Client: The target is Stress-response A/B barrel domain-containing protein: MTLRHVVSWKLNGETREERDEQAARAIAAIEPLRESVPTVRALDVRRNELFDGDNFDVTLIADFDDAEGLAVYAGHSEHLPVVALMKQITAARAASDFTV
The starting antibody Fv, numbered sequentially along each of its heavy (HC) and light (LC) chains, is: VH: EVQLVQSGAEVKKPGSSVKVSCKASGYIFYIQGFSWVRQAPGQGLEWMGEIHFPIDLTYYAQKFQGRVTITADESTSTAYMELSSLRSEDTAVYYCARKSRRHRTYFKYWGQGTLVTVSS VL: NFMLTQPHSVSESPGKTVTISCTRSSGKIEYFNVQWYQQRPGSAPTTVIYRYKDRLSGVPDRFSGSIDSSSNSASLTISGLKTEDEADYYCQSSSSSEKGRVFGGGTKLTVL

Folding the sequences together gives this model.
Amino acid sequence: MTLRHVVSWKLNGETREERDEQAARAIAAIEPLRESVPTVRALDVRRNELFDGDNFDVTLIADFDDAEGLAVYAGHSEHLPVVALMKQITAARAASDFTV
Amino acid sequence: EVQLVQSGAEVKKPGSSVKVSCKASGYIFYIQGFSWVRQAPGQGLEWMGEIHFPIDLTYYAQKFQGRVTITADESTSTAYMELSSLRSEDTAVYYCARKSRRHRTYFKYWGQGTLVTVSS
Amino acid sequence: NFMLTQPHSVSESPGKTVTISCTRSSGKIEYFNVQWYQQRPGSAPTTVIYRYKDRLSGVPDRFSGSIDSSSNSASLTISGLKTEDEADYYCQSSSSSEKGRVFGGGTKLTVL
């Protein structure tokens, strides 16, 4: 069984250039979690490519074996600084968790 | 190549404070996950805390909570560790250490160490 | 808060194999990566193993790492011991709290 954790963020930069810089920071902060948190089975984080201004700007897709693995990730010391960064640079967050 | 260069050795009296600096050189423009680790003579390594900037988020080991302050200056690529209310058991070599940007699981870069001697 | 417990010292002859244990006091060891550092006298530590078993580039394959969930421990194994392996070895791991980066007490390896 695989638990899929999907998170999308809308960045708070006022210009496309500012949001592009924020997205690069977000992706650089998130990608290493694939390696640094052992319960992460897969992780992909991408910049939105269509409908700028309407769509959310960055999306994470991460896979875990189960809810315990996701809980470890959520509170992991490697993850907490990323949470702090994302709170600073985002206007909105949406999340969905489901089995695949 | 990344280098971490620390400030020089210090001799301090009990009850005083010490502030050790750690300057990153090379192509490091981002000081995140910058940790401080100490080693008393003949003893093991002890993690003291770390800072993540530019968000200025700090974490401290329970043992040092209230006595240690870790800061950073982005413009000079320098991290600082200040330890207050010094006692003789704080005599140690103090290291700064930074994780790899790509692999955040281990301390890849270590400073040369700063000997702090606390004696009356 | 948790502790990582290592033996104070181990010794073995050149060419033989030694294993250094690292036991975690609380929280599951498989949830928090274990690193191993080597420290020679007068020098800063250097990384040997990260993520339980991954060798850093340039580390000989006679160094290996493992974990055992049932004993909640990690191990560093050095086969084909050489005199240059004589050093202090520290395991390190983390937790879910902001105070959770911990080194083991260290193990002095003597190669006789």
């Amino acid at each position: 069984m695989t638990l899929r954790h999907v998170v999308s963020w809308k960045l708070n930069g006022e210009t496309r250039e500012e949001r592009d810089e924020q997205a690069a920071r977000a992706i650089a902060a998130i990608e290493p979690l694939r390696e640094s948190v052992p319960t992460v089975r897969a992780l992909d984080v991408r910049r939105n490519e269509l409908f700028d201004g309407d769509n959310f700007d960055v999306t994470l897709i991460a896979d875990f074996d189960d809810a315990e693995g996701l809980a470890v990730y959520a509170g992991h010391s490697e993850h907490l600084p990323v949470v702090a960064l994302m709170k600073q640079i985002t206007a909105a967050r949406a999340a969905s968790d489901f089995t695949v | 190549e990344v280098q971490l260069v620390q400030s020089g050795a210090e001799v301090k009296k009990p009850g005083s404070s010490v502030k050790v600096s750690c300057k990153a050189s090379g192509y490091i423009f981002y000081i995140q996950g910058f940790s401080w680790v100490r080693q008393a003579p003949g003893q093991g390594l002890e993690w003291m805390g770390e800072i993540h900037f530019p968000i200025d988020l700090t974490y401290y080991a329970q043992k040092f909570q209230g006595r240690v302050t870790i800061t950073a200056d982005e413009s000079t690529s320098t991290a600082y560790m200040e330890l207050s209310s010094l006692r003789s058991e704080d005599t140690a070599v103090y290291y700064c250490a930074r994780k790899s940007r790509r692999h955040r699981t281990y301390f890849k870069y270590w400073g040369q160490g700063t000997l702090v001697t606390v004696s009356s | 808060n948790f502790m990582l417990t290592q033996p104070h010292s181990v010794s073995e002859s050149p060419g033989k194999t030694v294993t250094i244990s690292c036991t975690r006091s609380s929280g599951k060891i498989e949830y928090f990566n274990v690193q191993w550092y080597q420290q020679r006298p007068g020098s800063a530590p250097t990384t040997v193993i990260y993520r339980y078993k991954d060798r850093l580039s340039g580390v000989p394959d006679r160094f290996s790492g493992s974990i055992d969930s049932s004993s909640n421990s990690a191990s560093l194994t050095i086969s084909g011991l050489k005199t240059e392996d004589e050093a202090d070895y520290y395991c390190q791991s983390s937790s879910s709290s902001e105070k959770g980066r911990v080194f083991g007490g260290g193990t002095k390896l003597t190669v006789l």

Consultant: Every structure and binding outcome here is a computed prediction, not a measurement.

Client: Does LC Y31D weaken or strengthen predicted binding?

Consultant: It weakens it. LC Y31 rests against target T39, E68 and V72 and hydrogen-bonds to E68. Aspartate still reaches T39 and V72, but replaces that bond with a negative charge near E68, which probably repels it. HC Y59 also loses its packing against target P81.

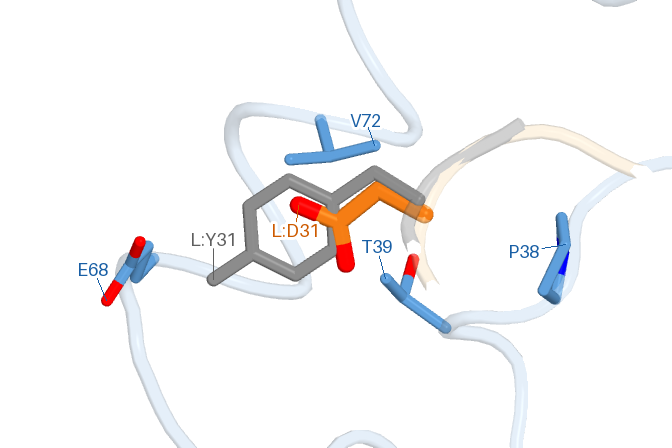
LC Y31D, with the old side chain gray, the new one orange, and target T39, E68 and V72 blue. In every panel, a dashed line is a polar contact in that particular model; some don't hold up in repeat predictions, and the text doesn't count them.

Client: Is the mutant with HC H52M, HC I55T and LC Y31E predicted to be stronger or weaker?

Consultant: Far weaker. The original residues touch target P81, L85 and Q88 through HC, and T39, E68 and V72 through LC. The mutant cannot be placed reliably, so its contacts are unknown. Another acid near target E68 may contribute, but no substitution can be singled out.

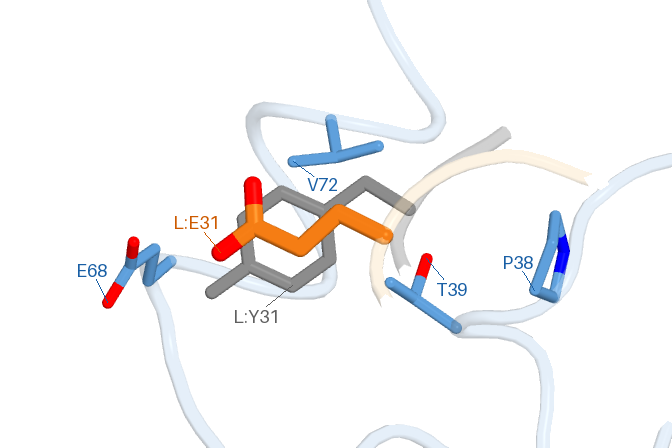
LC Y31E, laid onto the baseline's pose, with target T39, E68 and V72.

Client: Does HC H52W leave predicted binding unchanged?

Consultant: No, it goes up, and this mutant becomes the baseline. Both rings lie against target P81, and tryptophan's broader face plausibly covers the proline better. HC R104 also gains a hydrogen bond to the backbone of target A29.

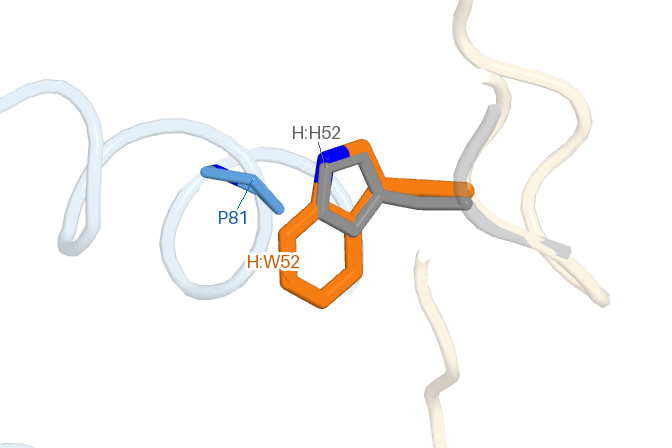
HC H52W with target P81.

Client: Is HC R104K a gain, a loss or neutral for binding?

Consultant: A predicted loss. Lysine keeps the charge and the contact with target P32, but drops the bond to the A29 backbone, while HC I31 loses its packing against target A29 and P81. Arginine's branched, hydrogen-bonding tip seems to offer something beyond charge.

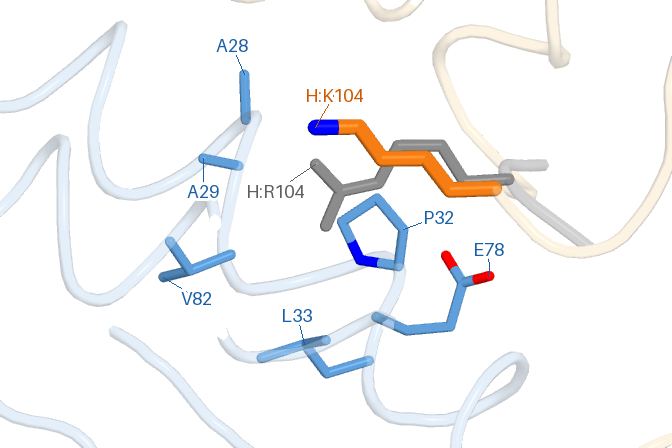
HC R104K with target A29, P32 and E78.

Client: Does HC Y59E hurt binding?

Consultant: Yes, the predicted drop is large. Tyrosine only grazes target L80 and P81, and glutamate grazes L80, so the contacts do not explain the size. A charge may be poorly tolerated beside this nonpolar patch.

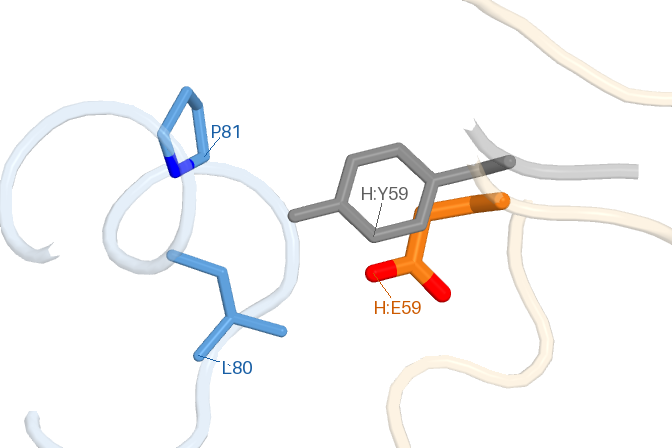
HC Y59E with target L80 and P81.

Client: Does LC N33Y weaken or strengthen binding?

Consultant: It strengthens predicted binding and joins HC H52W in the baseline. Asparagine hydrogen-bonds to the backbone of target E35 and S36 and touches P38. Tyrosine gives up those bonds to lie across S36, V37 and P38, suggesting that broad packing is worth more on this stretch.

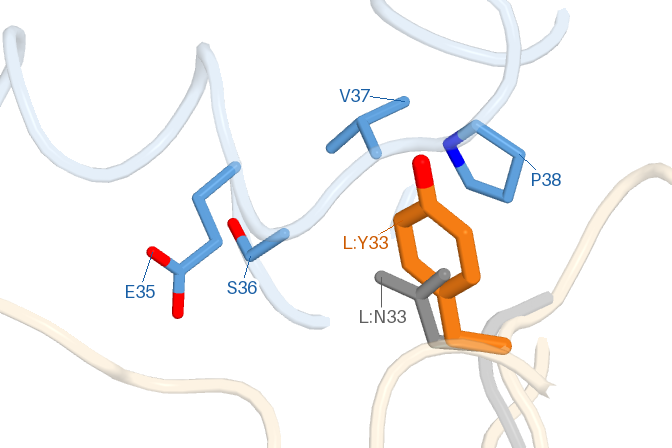
LC N33Y with target E35, S36, V37 and P38.

Client: Which describes the HC Y30F mutant, stronger or weaker?

Consultant: Neither; predicted binding is about equal, so the baseline stays. Both rings meet target R25, and phenylalanine adds A28, while LC Y31 loses a backbone hydrogen bond to target H76. The hydroxyl of HC Y30 appears dispensable.

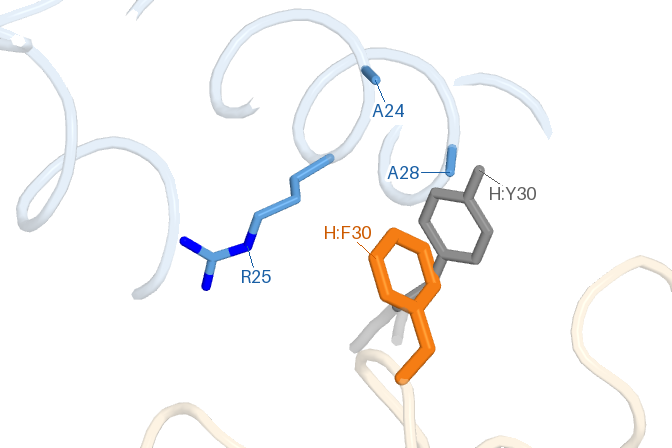
HC Y30F with target A24, R25 and A28.

Client: Do HC Y30S, I55V and H103S together leave binding unchanged?

Consultant: No, predicted binding rises, and all three enter the baseline. HC S30 still touches target R25 and adds a hydrogen bond to its backbone. HC V55 sits against target A84 and L85, where isoleucine meets P81, L85 and Q88. HC S103 stays against target E35 without histidine's hydrogen bond.

Nearby, HC F29 picks up target A28, and HC I31 picks up target V82 and L85, although LC Y31 loses its backbone bond to target H76. Smaller side chains may let the HC loops settle closer, but the credit belongs to the set.

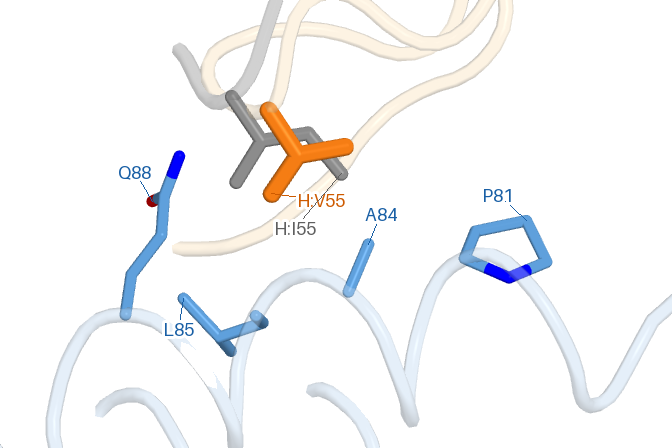
HC I55V with target P81, A84, L85 and Q88.

Client: How would you label LC S94K: gain, loss or neutral?

Consultant: A loss in predicted binding. Serine only brushes target S77, whereas lysine reaches H76 and forms a salt bridge with E78. However, LC S95 and LC R101 each lose a hydrogen bond to target S77. The long side chain probably disturbs the loop's fit by more than the new charge pair repays.

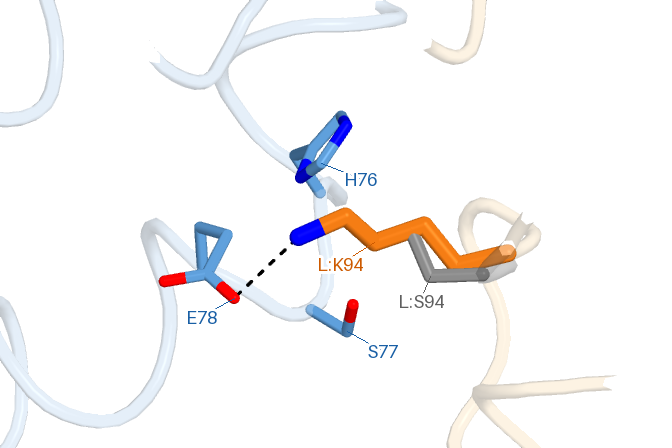
LC S94K with target H76, S77 and E78.

Client: Does combining HC K99N, LC Y33L and LC S97G hurt binding?

Consultant: Yes, predicted binding falls sharply. HC N99 lacks lysine's salt bridge to target E78. LC L33 keeps target S36 and P38 but misses V37, while LC G97 preserves the backbone bond to target G75. HC T105 gains contact with target E78, yet HC S103 leaves target E35, and LC S95 and R101 lose bonds to target S77. The missing salt bridge is a plausible cause, though it is not tested alone.

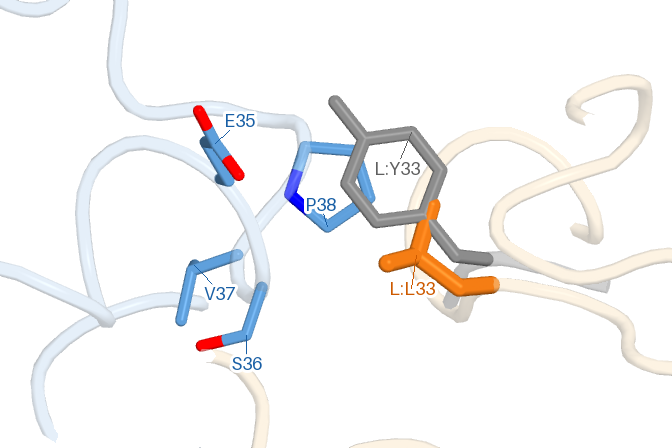
LC Y33L with target S36, V37 and P38.

Client: Does LC E98V weaken or strengthen binding?

Consultant: Neither; the prediction is steady, and glutamate stays. It has no lasting contact with the target, and valine only skims target L80, so this position probably lies too far out to matter much.

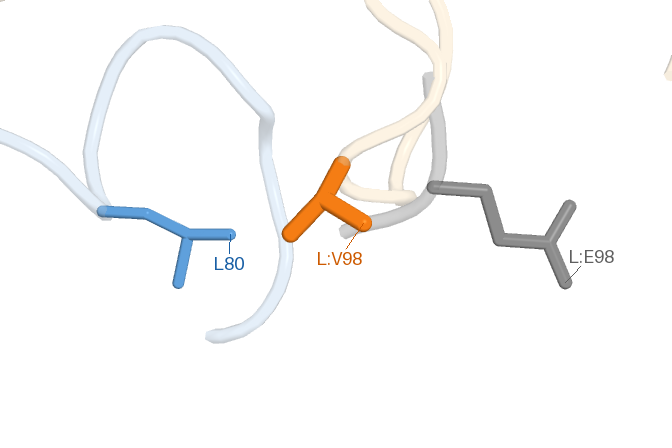
LC E98V with target L80.

Client: Is the HC R104L mutant expected to be stronger or weaker?

Consultant: Weaker. In this baseline, arginine touches target P32, hydrogen-bonds to the A29 backbone and forms a salt bridge with E78. Leucine retains only P32, and HC S103 loses target E35. LC R51 gains a salt bridge to target E35 and HC V55 reaches target Q88, but these apparently cannot replace arginine's polar contacts.

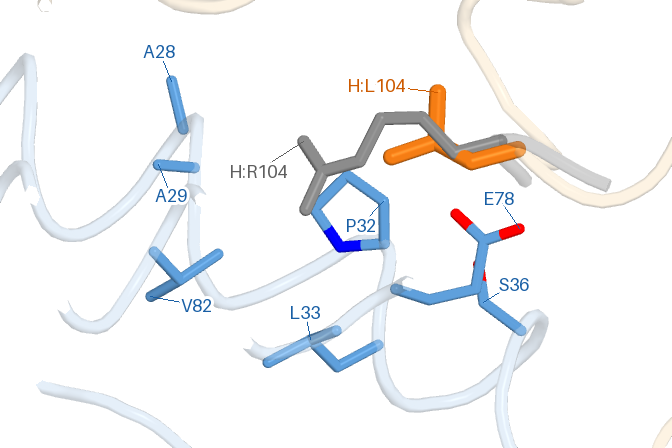
HC R104L with target A29, P32 and E78.

Client: Does LC F32Y leave binding unchanged?

Consultant: Yes, essentially unchanged in the prediction, so the baseline keeps phenylalanine. Either ring leans on target H76, and the added hydroxyl finds no new partner.

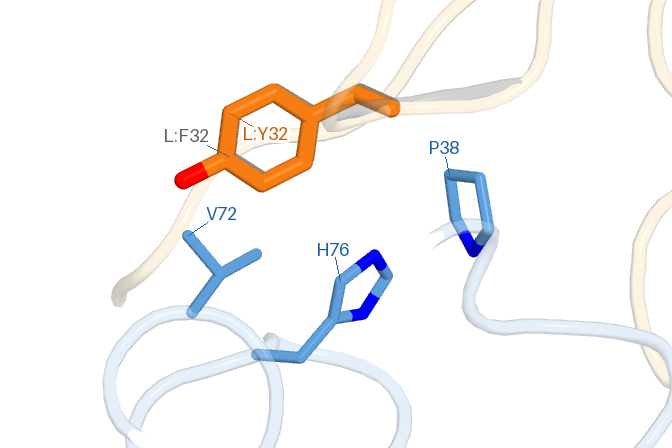
LC F32Y with target P38, V72 and H76.

Client: Are LC I29V, S97G and K99P together a gain, a loss or neutral?

Consultant: Neutral for predicted binding, and none is carried forward. Neither residue at LC 29 steadily contacts the target. LC G97 keeps the bond to target G75, which runs between backbones and needs no side chain. LC P99 meets target S77, where lysine has no lasting contact. HC S30 shifts its packing from target R25 to A28, and HC V55 adds target Q88, with no clear net benefit.

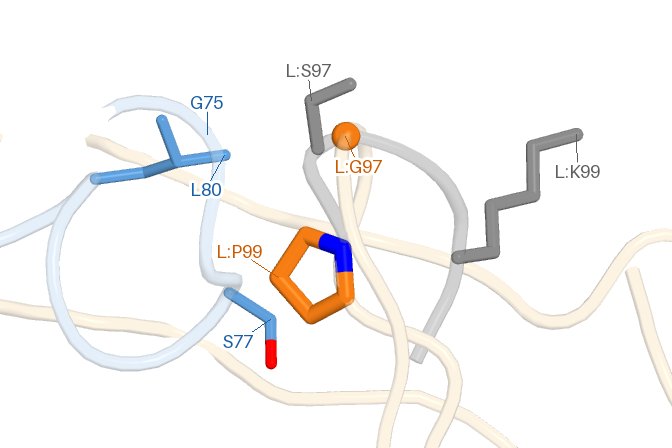
LC S97G and K99P with target G75, S77 and L80.

Client: Does the combination of HC S30E, HC I31L and LC S94T hurt binding?

Consultant: No, predicted binding is about the same, and the baseline stands. HC E30 gives up serine's contacts with target R25 and just grazes A28. HC L31 keeps target A29, P81 and V82 but loses L85, and HC F29 comes away from target A24 and A28. LC T94 turns a faint contact with target S77 into a hydrogen bond, which may offset those losses.

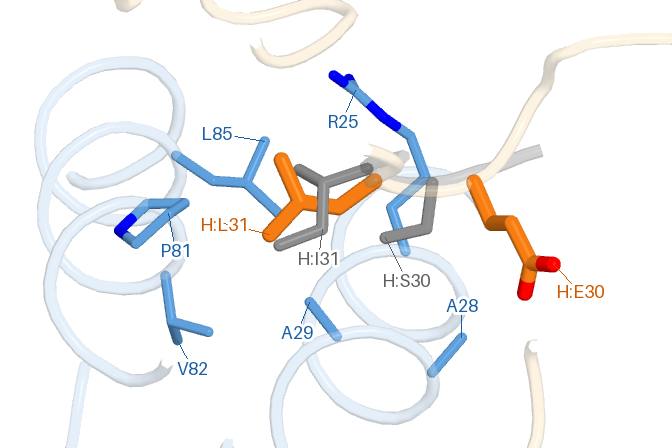
HC I31L and S30E with target R25, A28, A29, P81, V82 and L85.

Client: Does HC W52N weaken or strengthen predicted binding?

Consultant: It weakens it. Asparagine still touches target P81, while HC Y59 gains target S77 and HC S30 loses its packing against target R25. Since histidine also trails tryptophan, the likely lesson is that a large aromatic surface suits this proline better than a smaller polar one.

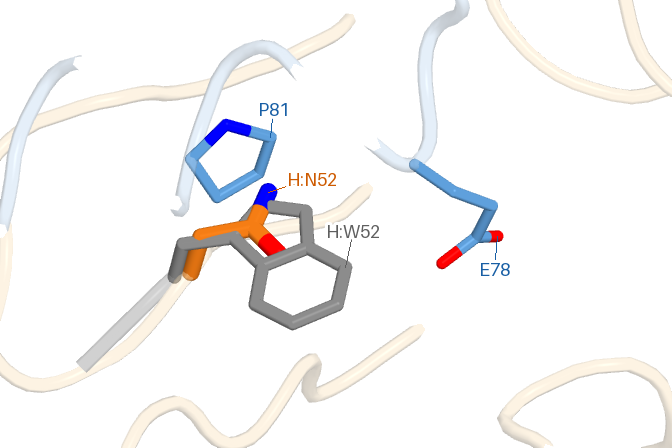
HC W52N with target E78 and P81.

Client: Stronger or weaker for LC F32S?

Consultant: Neither; modelled binding is about equal, and the substitution is not kept. Serine trades ring packing against target H76 for a hydrogen bond to it, and HC V55 gains target Q88. Either way of engaging that histidine appears adequate.

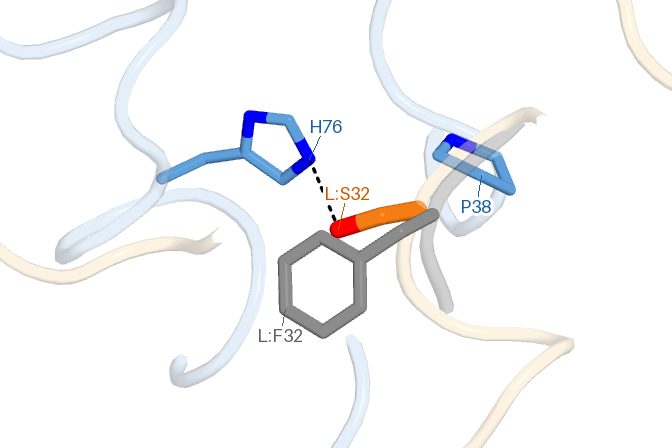
LC F32S with target P38 and H76.

Client: Do HC W52L, HC V55H and LC R51N leave binding unchanged?

Consultant: No, predicted binding goes down steeply. In the baseline, HC W52 covers target P81, HC V55 meets target A84 and L85, and LC R51 hydrogen-bonds to the backbone of target E35. The mutant's placement is too uncertain to read contacts from. Losing the large ring and adding polarity beside a nonpolar patch could both matter, but the three effects cannot be separated.

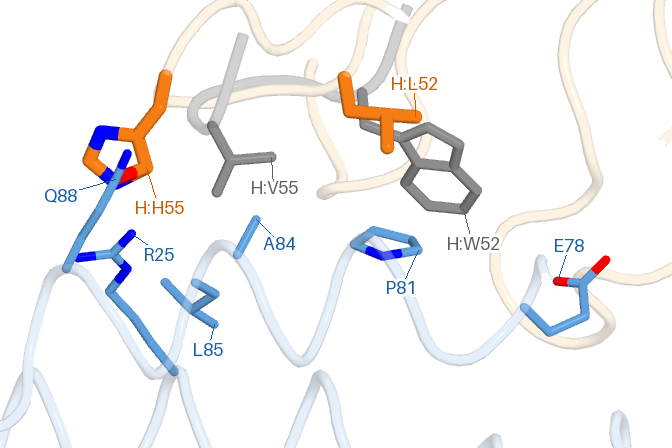
HC V55H and W52L with target P81, A84, L85 and Q88.

Client: Which design comes out best overall?

Consultant: The one carrying HC Y30S, H52W, I55V and H103S with LC N33Y. It has a confidently modelled interface and is predicted to bind far better than the start.
Its sequence is: VH: EVQLVQSGAEVKKPGSSVKVSCKASGYIFSIQGFSWVRQAPGQGLEWMGEIWFPVDLTYYAQKFQGRVTITADESTSTAYMELSSLRSEDTAVYYCARKSRRSRTYFKYWGQGTLVTVSS VL: NFMLTQPHSVSESPGKTVTISCTRSSGKIEYFYVQWYQQRPGSAPTTVIYRYKDRLSGVPDRFSGSIDSSSNSASLTISGLKTEDEADYYCQSSSSSEKGRVFGGGTKLTVL

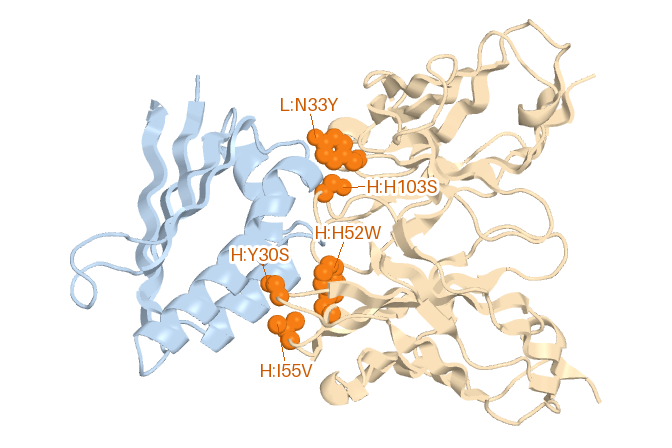
The whole final complex, with the target pale blue, the binder pale orange and the side chains that differ from the start as orange spheres.

Client: What does this target want from a binder?

Consultant: The predictions favor nonpolar cover over the target helix from L80 to L85. That means tryptophan at HC 52 against target P81, accompanied by aliphatic side chains at HC 31, 55 and 57. They also favor tyrosine at LC 33 across target S36 to P38, tyrosine at LC 31 beside target E68 and V72, and, as a set, smaller residues at HC 30, 55 and 103.

On the polar side, the best model surrounds target E78 with HC K99, HC R104 and LC R101, and pairs LC K28 with target E68. Arginine is preferred to lysine or leucine at HC 104, probably because it also bonds to the target's backbone. The backbones of LC S95 and S97 hold target S77 and G75, with a small side chain favored at LC 94. LC 32, LC 98 and HC 30 tolerate some variety.

The predictions argue against acids at LC 31 or HC 59, smaller replacements for HC W52, and a new salt bridge that costs the existing hydrogen bonds to target S77.